The target is an ABC transporter domain-containing protein from Rhabditomorpha.

Target sequence: MSRKEAKDSVTVEEQEPLLASKRTDLSGRACLIWKNIWVRTKSGRDLLKGISGVAVPGEVVALMGASGAGKTTLLNTLLQRNLKGLTVEGEILVNGQSVGKSVTSVSAYVQQEDIFVGTLTVREHLMIQARLRLPSSFSAKQRVARVEEVMRDMMLDGSQNSRIGVPGIIKGISGGEMKRLAFVTEILSNPPILFCDEPTQVVHEIIC

Starting minibinder: GKEAREKVLKFIEENSELFPPLLGPKEKQLPDFPARLKVILIDEDSNVLNVLVTLEELEKIKEEYRKRQ

Here is the predicted structure of the unmutated complex.
Amino acid sequence: MSRKEAKDSVTVEEQEPLLASKRTDLSGRACLIWKNIWVRTKSGRDLLKGISGVAVPGEVVALMGASGAGKTTLLNTLLQRNLKGLTVEGEILVNGQSVGKSVTSVSAYVQQEDIFVGTLTVREHLMIQARLRLPSSFSAKQRVARVEEVMRDMMLDGSQNSRIGVPGIIKGISGGEMKRLAFVTEILSNPPILFCDEPTQVVHEIIC
Amino acid sequence: GKEAREKVLKFIEENSELFPPLLGPKEKQLPDFPARLKVILIDEDSNVLNVLVTLEELEKIKEEYRKRQ
């Protein structure tokens, strides 16, 4: 008896694409592929000219280039947002399956500008977000544990009792802390794909 | 080639705060945090150059960021 035949045959079914069997349950295992992405304006000007790439689990992909090189256009295409008036061609695949607009169900987006309730502390904000974003199967103790984990991961635990603030109006955490808070807010639920938009427009990031 | 790589590494080192996913604690590198960084350089004609940052380079950048905090 070979030890691999019985077990391997059973596990082959478990190797089916997660997207095909559990589209909303892809956390931690997404491979994002884009193939031959062309984006054109109504006037026919090419904004992207057949760009392809991949982001695999455990990898951060940073999109860099001069202003106007199409970084934001590519990010928007992958997020399936802000495409009104544009002609888009090519494929976007998650774990080998074309996703189209359903990419929004397996991704999160850290925006360039963050809006918080500035009178909340960092911890209060995250506890509220944990109640809104974490699955209903999480206990109160598990939500607290997750919030504390993400704060430690991004060095926000020292500021957890500080008010977030409103720049120029209410004294609060630093700009760097605010950026890290925005990031932590989006990773609370451990999304399979995370897109980050940076305020300098120099770098956009894709995290799988 | 190597000149582009050197410019990318220098940029990342000087602007580490723009790369929050890379700044997590060292002990959380696997499997929950990215272990690798790939930079895709895109020009105005959609030419693409991939620059792979080694694990050692990434750890050096993370340590420099922590020192500045």
């Amino acid at each position: 008896m070979s030890r691999k035949e019985a077990k391997d045959s059973v596990t082959v079914e478990e190797q089916e694409p997660l997207l095909a069997s559990k589209r909303t349950d892809l956390s931690g295992r997404a491979c994002l592929i884009w193939k031959n992405i062309w984006v054109r304006t109504k006037s026919g000007r090419d904004l992207l000219k057949g760009i392809s790439g991949v982001a695999v689990p455990g990898e951060v992909v940073a999109l860099m280039g001069a202003s106007g090189a199409g970084k934001t256009t590519l990010l928007n295409t992958l997020l399936q947002r802000n495409l009104k008036g544009l002609t888009v061609e090519g494929e976007i695949l998650v774990n080998g399956q074309s996703v189209g607009k359903s990419v929004t169900s397996v991704s999160a987006y850290v925006q360039q500008e963050d809006i918080f309730v500035g009178t909340l502390t960092v911890r209060e904000h995250l506890m509220i977000q944990a109640r809104l974003r974490l699955p209903s199967s999480f206990s109160a103790k598990q939500r607290v544990a997750r919030v504390e984990e993400v704060m430690r991961d991004m060095m926000l635990d020292g500021s957890q009792n500080s008010r977030i603030g409103v720049p120029g109006i209410i004294k609060g955490i630093s700009g760097g802390e605010m950026k890290r808070l925005a990031f932590v807010t989006e990773i609370l639920s451990n999304p399979p794909i995370l897109f980050c938009d940076e305020p300098t427009q120099v770098v956009h990031e894709i995290i799988c | 080639g190597k000149e582009a790589r050197e410019k990318v590494l220098k940029f990342i080192e000087e602007n580490s705060e723009l790369f929050p996913p890379l700044l997590g604690p060292k002990e959380k590198q696997l499997p929950d945090f990215p272990a690798r960084l790939k930079v895709i350089l895109i020009d105005e004609d959609s030419n693409v150059l991939n620059v792979l940052v080694t694990l050692e380079e990434l750890e050096k950048i993370k340590e420099e960021y922590r020192k500045r905090q």

Every structure and outcome here is a model's prediction, not an experimental measurement.

Is K26F+L30Y+F33I+L41Y likely to strengthen binding?

Result: Yes, predicted binding improves greatly. Binder positions 26 and 30 had no steady contacts. In a shifted pose, F26 lies against the target's G58, E59, V60 and L194, and Y30 against its R29, P57, G58 and P192. The binder's I33 grazes the target, while Y41 keeps target M64 and adds G65. The rings plausibly cover exposed nonpolar surface, though no substitution can be credited alone. This variant becomes the incumbent, the design to beat.

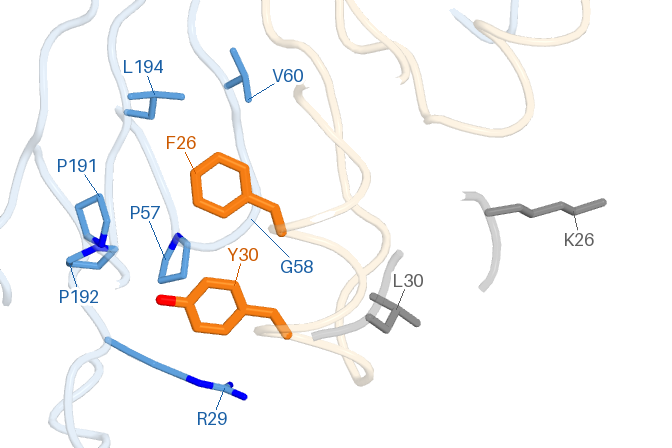
L30Y and K26F near target R29, P57, V60 and L194, with old side chains gray, new ones orange and target residues blue. The close-ups each come from a single predicted structure, whose polar contacts are dashed; the description keeps to bonds found in a majority of the models.

Does S46T, in the binder's second strand, weaken binding?

Result: No, it is predicted to strengthen it. Like serine, threonine touches target K49 and I51 and hydrogen-bonds to the K49 backbone, but it also reaches target L48. Its extra methyl group and liking for strands may both help. T46 joins the incumbent.

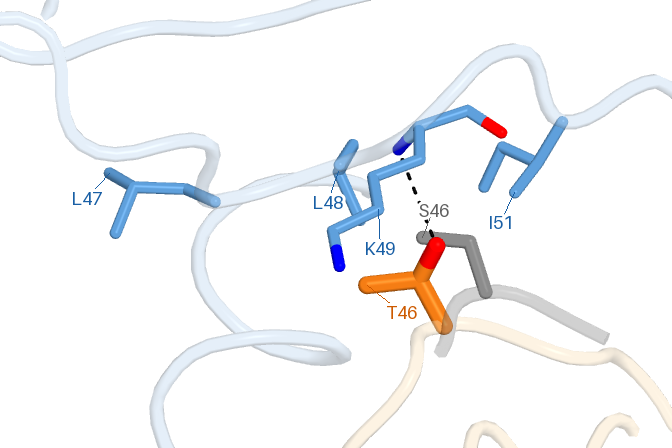
S46T beside target L48, K49 and I51.

Which bin suits N15L, in the first helix: stronger binder, weaker binder or no change?

Result: A much weaker binder, by prediction. Asparagine had no steady partner, and leucine finds target V203. But the pose shifts, and the binder's L18 and F19 lose nonpolar contacts, perhaps a poor trade.

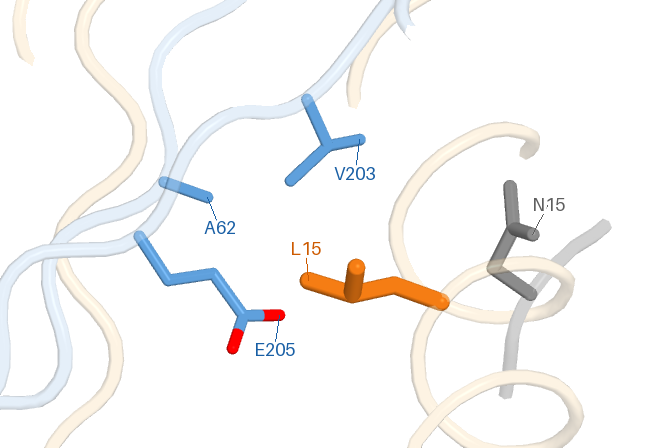
N15L near target A62, V203 and E205.

How does predicted affinity change with I42D, in the first strand?

Result: It falls sharply, and the model cannot place the binder reliably. I42 rested against target K71 and L74, with backbone hydrogen bonds to target M64 and A66. Aspartate probably puts charge where a nonpolar side chain steadies the strand pairing.

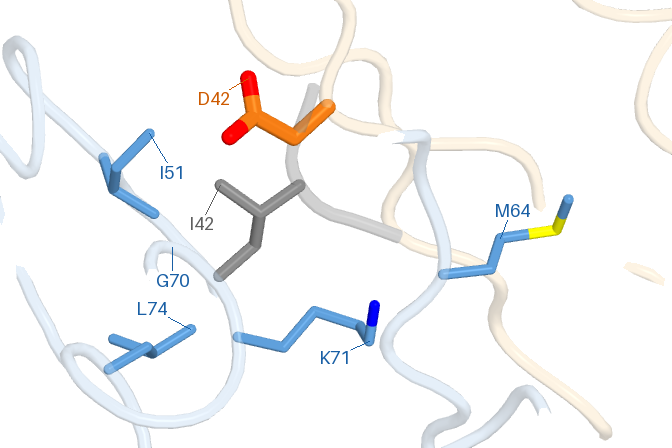
I42D with target M64, K71 and L74.

If I may ask, does Y30I loosen the binder's hold?

Result: Yes, the predicted hold is reduced. From the loop after the first helix, tyrosine spanned target R29, P57, G58 and P192. Isoleucine keeps only P57, suggesting it is too short for this patch.

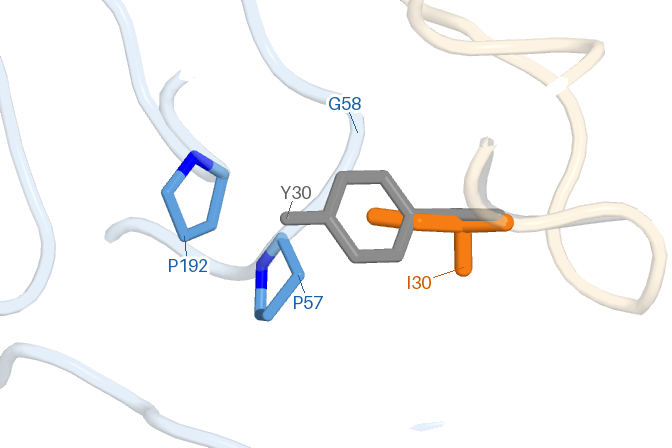
Y30I by target P57, G58 and P192.

Is binding worse or better with F11Y, in the first helix?

Result: Worse, the model predicts. Phenylalanine touched target A62, M64 and E198, whereas tyrosine retains just M64 in a shifted pose. The added hydroxyl may be awkward in this largely nonpolar spot.

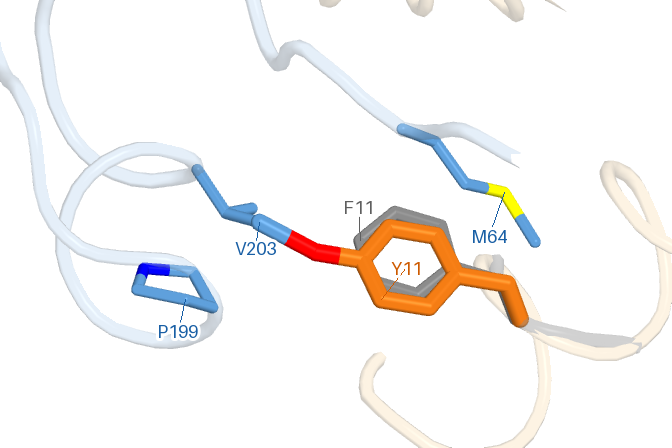
F11Y near target M64, P199 and V203.

Is L23V+Y30V+R36V+K38L likely to strengthen binding?

Result: No, it probably weakens it greatly, and no trustworthy pose emerges. The binder's L23 touched target V60, Y30 covered the patch around target P57, and strand residues R36 and K38 formed salt bridges with target E59. Shrinking the first pair and removing the charges of the second could each hurt.

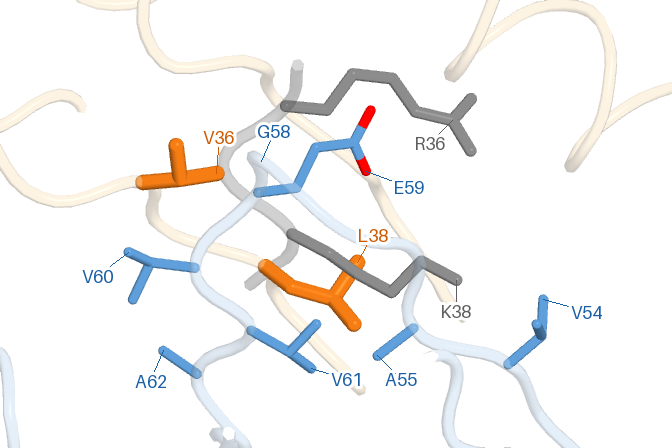
K38L and R36V along target V54, E59, V60 and A62.

Does N15V weaken binding?

Result: Yes, in the prediction it does. Valine, like leucine, gains target V203, while the binder's F11 loses target E198 and its L22 loses target L194. Again, a nonpolar residue here seems to unsettle other contacts.

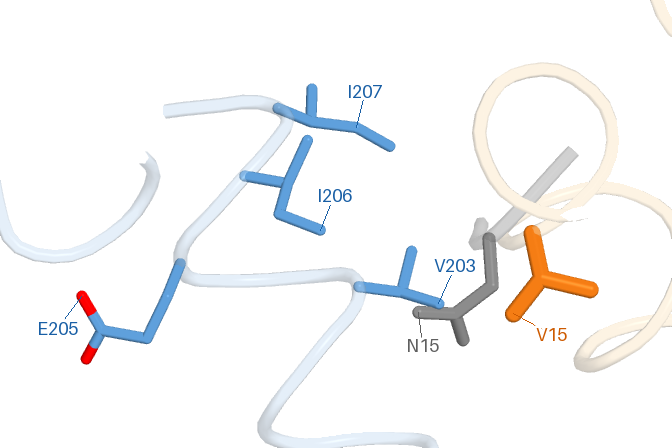
N15V near target V203, E205 and I207.

Where does F11Y+D32E belong: stronger binder, weaker binder or no change?

Result: Weaker binder, as modelled. Tyrosine keeps target M64 and E198 but loses A62. In the binder's loop, the longer glutamate drops the salt bridge D32 made with target R29. Since F11Y fares worse alone, the cost of D32E is unclear.

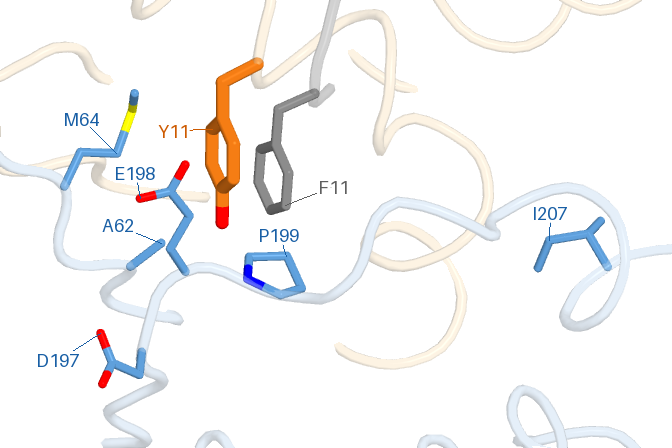
F11Y with target A62, M64 and E198.

What does K38L alone do to predicted affinity?

Result: Predicted affinity falls steeply. Leucine preserves the backbone hydrogen bonds to target V60 and A62 and touches target V61, but the pose shifts. Lysine's salt bridge to target E59 and hydrogen bond to the target's V54 backbone both vanish, so its charged tip appears to matter.

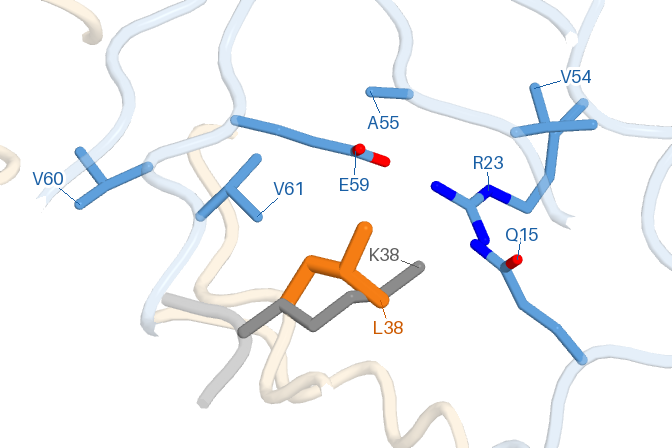
K38L beside target V54, E59 and V61.

Might I ask whether L23F+F26W+K28R+P31V reduces the binder's hold?

Result: Yes, the predicted hold is far weaker, with no dependable placement. The binder's L23 and F26 both leaned on target V60, while K28 and P31 lacked steady contacts. Larger rings might crowd V60, or losing proline might loosen the loop. This variant cannot separate those possibilities.

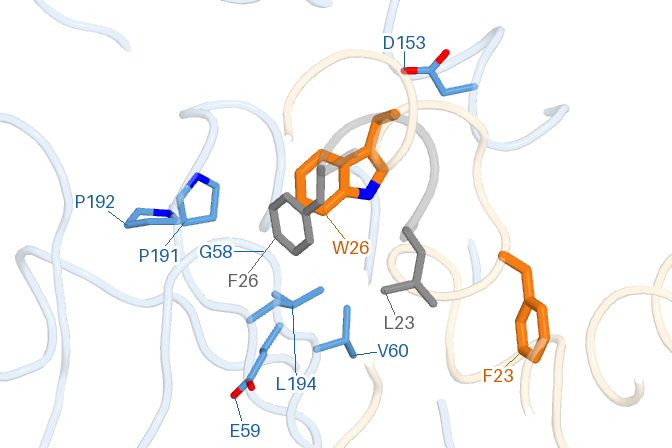
F26W and L23F around target G58, V60 and L194, with the variant laid onto the incumbent's pose.

Is binding worse or better with Y30L?

Result: It is predicted to be worse. Leucine keeps target R29 and P57 but misses G58 and P192, and the salt bridge from binder D32 to target R29 disappears. As with isoleucine, greasiness seems no replacement for tyrosine's reach.

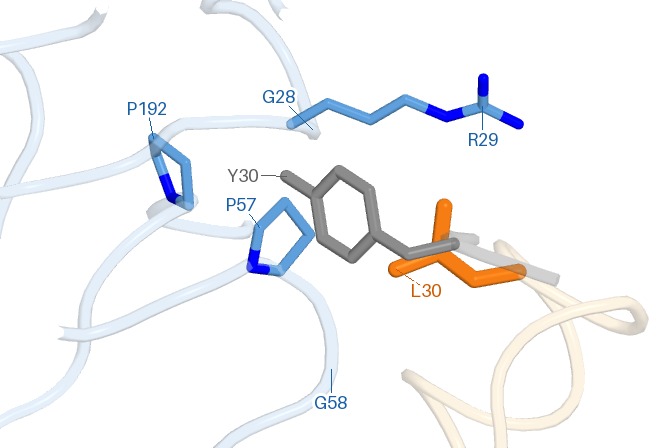
Y30L near target R29, P57 and P192.

Is K38E+E44Q likely to strengthen binding?

Result: No, predicted binding is much weaker, and the pose is unresolved. K38E puts a negative charge where lysine paired with target E59, while E44Q neutralizes a loop residue touching target A66. Given K38L, the lost lysine is the likelier cause, perhaps compounded by repulsion.

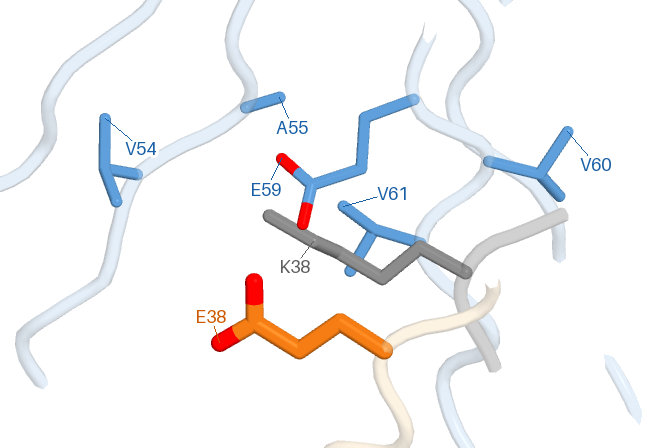
K38E with target V54, E59 and V60.

Does P25V+T54D weaken binding?

Result: No, predicted binding strengthens. In the first helix, proline only brushed target D153, whereas valine nestles against target D153, M154 and I187. The pose shifts, and binder K28 gains a salt bridge to D153. Binder position 54 has no steady contact before or after, making valine the likelier contributor, though it is not tested alone. Both substitutions enter the incumbent.

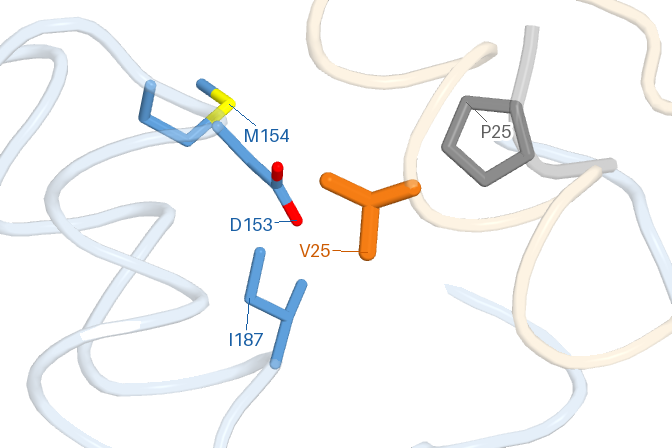
P25V against target D153, M154 and I187.

Which bin fits Q29N+E57Q: stronger binder, weaker binder or no change?

Result: Essentially no predicted change. At the end of the first helix, the shorter amide of N29 preserves glutamine's hydrogen bond to target N190. Binder position 57, in the second helix, stays out of steady contact. The incumbent stands.

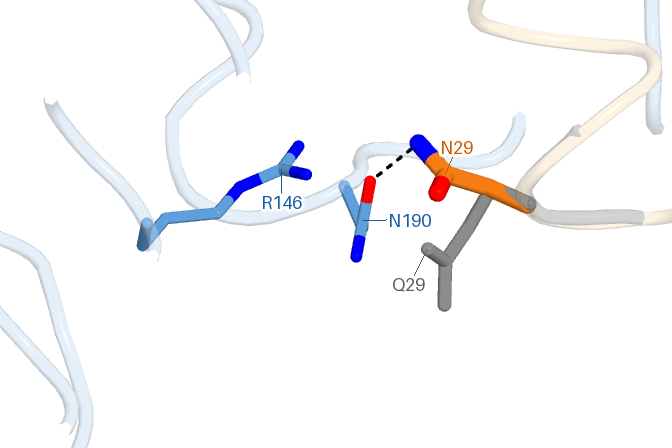
Q29N near target R146 and N190.

How does predicted affinity respond to N15I?

Result: It drops sharply. In the incumbent's current pose, binder N15 hydrogen-bonds to target K179. Isoleucine cannot, and finds no steady replacement. Leucine and valine fared worse even before that bond appeared, so it is probably only part of why asparagine suits this position.

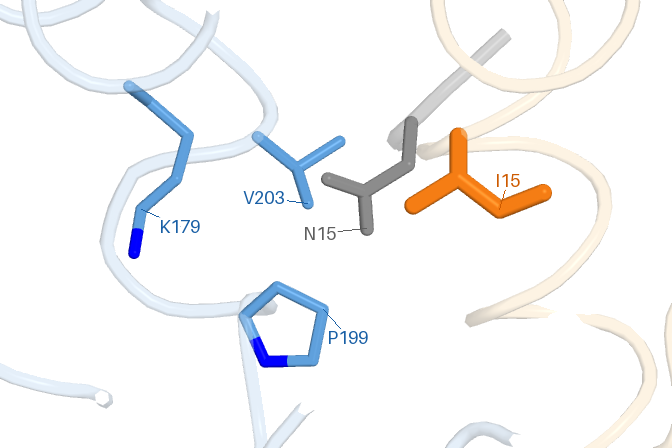
N15I near target K179, P199 and V203.

May I ask if A35V, just before the first strand, loosens the hold?

Result: Yes, the predicted hold weakens greatly, leaving no credible pose. Alanine only skimmed target G58, so the contacts explain little. A branched side chain may not fit where the binder's loop enters the strand.

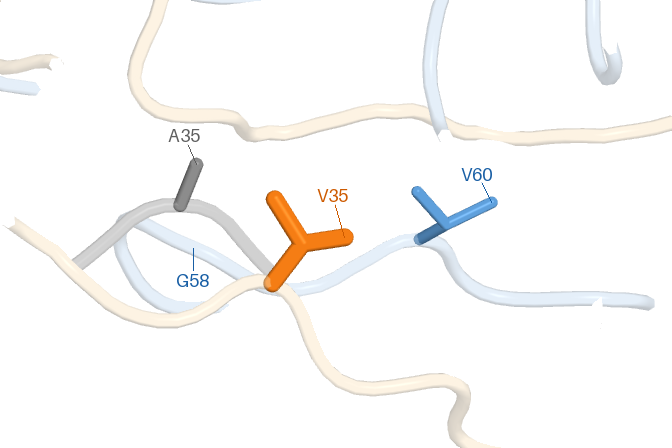
A35V beside target G58 and V60.

Is binding worse or better with F11L+Y41M?

Result: Worse, according to the model. Leucine keeps target M64 and P199 but loses A62 and E198. Methionine keeps target M64 but loses G65 and A66, and binder I42 loses its backbone bond to A66. Both rings probably offer useful breadth, though their effects are not separated.

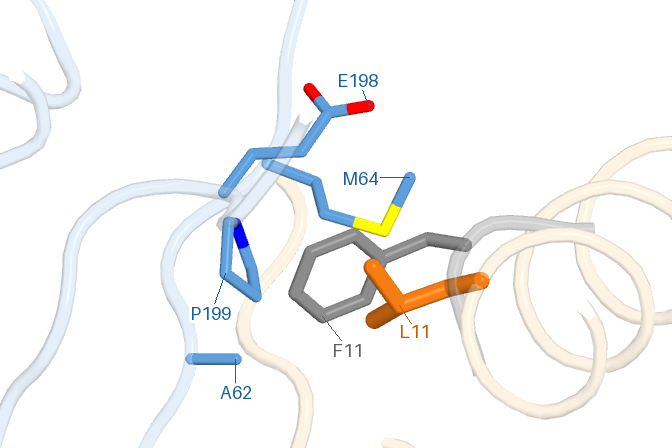
F11L with target A62, M64, E198 and P199.

The best design carries P25V+K26F+L30Y+F33I+L41Y+S46T+T54D and is predicted to bind far better than the starting one.

Final sequence: GKEAREKVLKFIEENSELFPPLLGVFEKQYPDIPARLKVIYIDEDTNVLNVLVDLEELEKIKEEYRKRQ

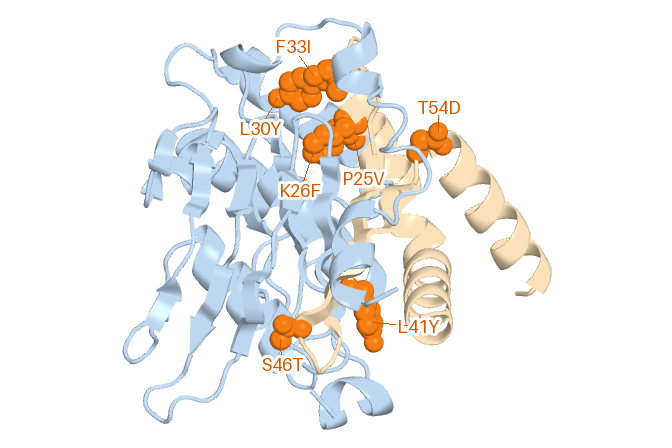
The final complex, with the target pale blue, the binder pale orange and side chains that differ from the start as orange spheres.

The predictions favor a binder whose residues 36 to 42 pair, backbone to backbone, with the target from G58 to A66. Along that strand, they favor lysine at binder position 38 for target E59 and the V54 backbone, and nonpolar isoleucine at 42 for target L74. The ring of binder Y41 covers target M64 to A66, and threonine at 46 adds target L48.

On the binder's first helix, the favored pattern is phenylalanine at 11 over target M64, with nonpolar L22, V25 and F26 covering the surface formed by target V60, M154, I187 and L194. Tyrosine suits the loop position 30. Polar partners complete the edge: binder N15 with target K179, binder K28 with target E149 and D153, and either amide at binder position 29 with target N190.

In the binder, the predictions argue against leucine, valine or isoleucine at 15, tyrosine at 11, aliphatic replacements at 30, valine at 35, losing the positive charge at 38, and aspartate at 42.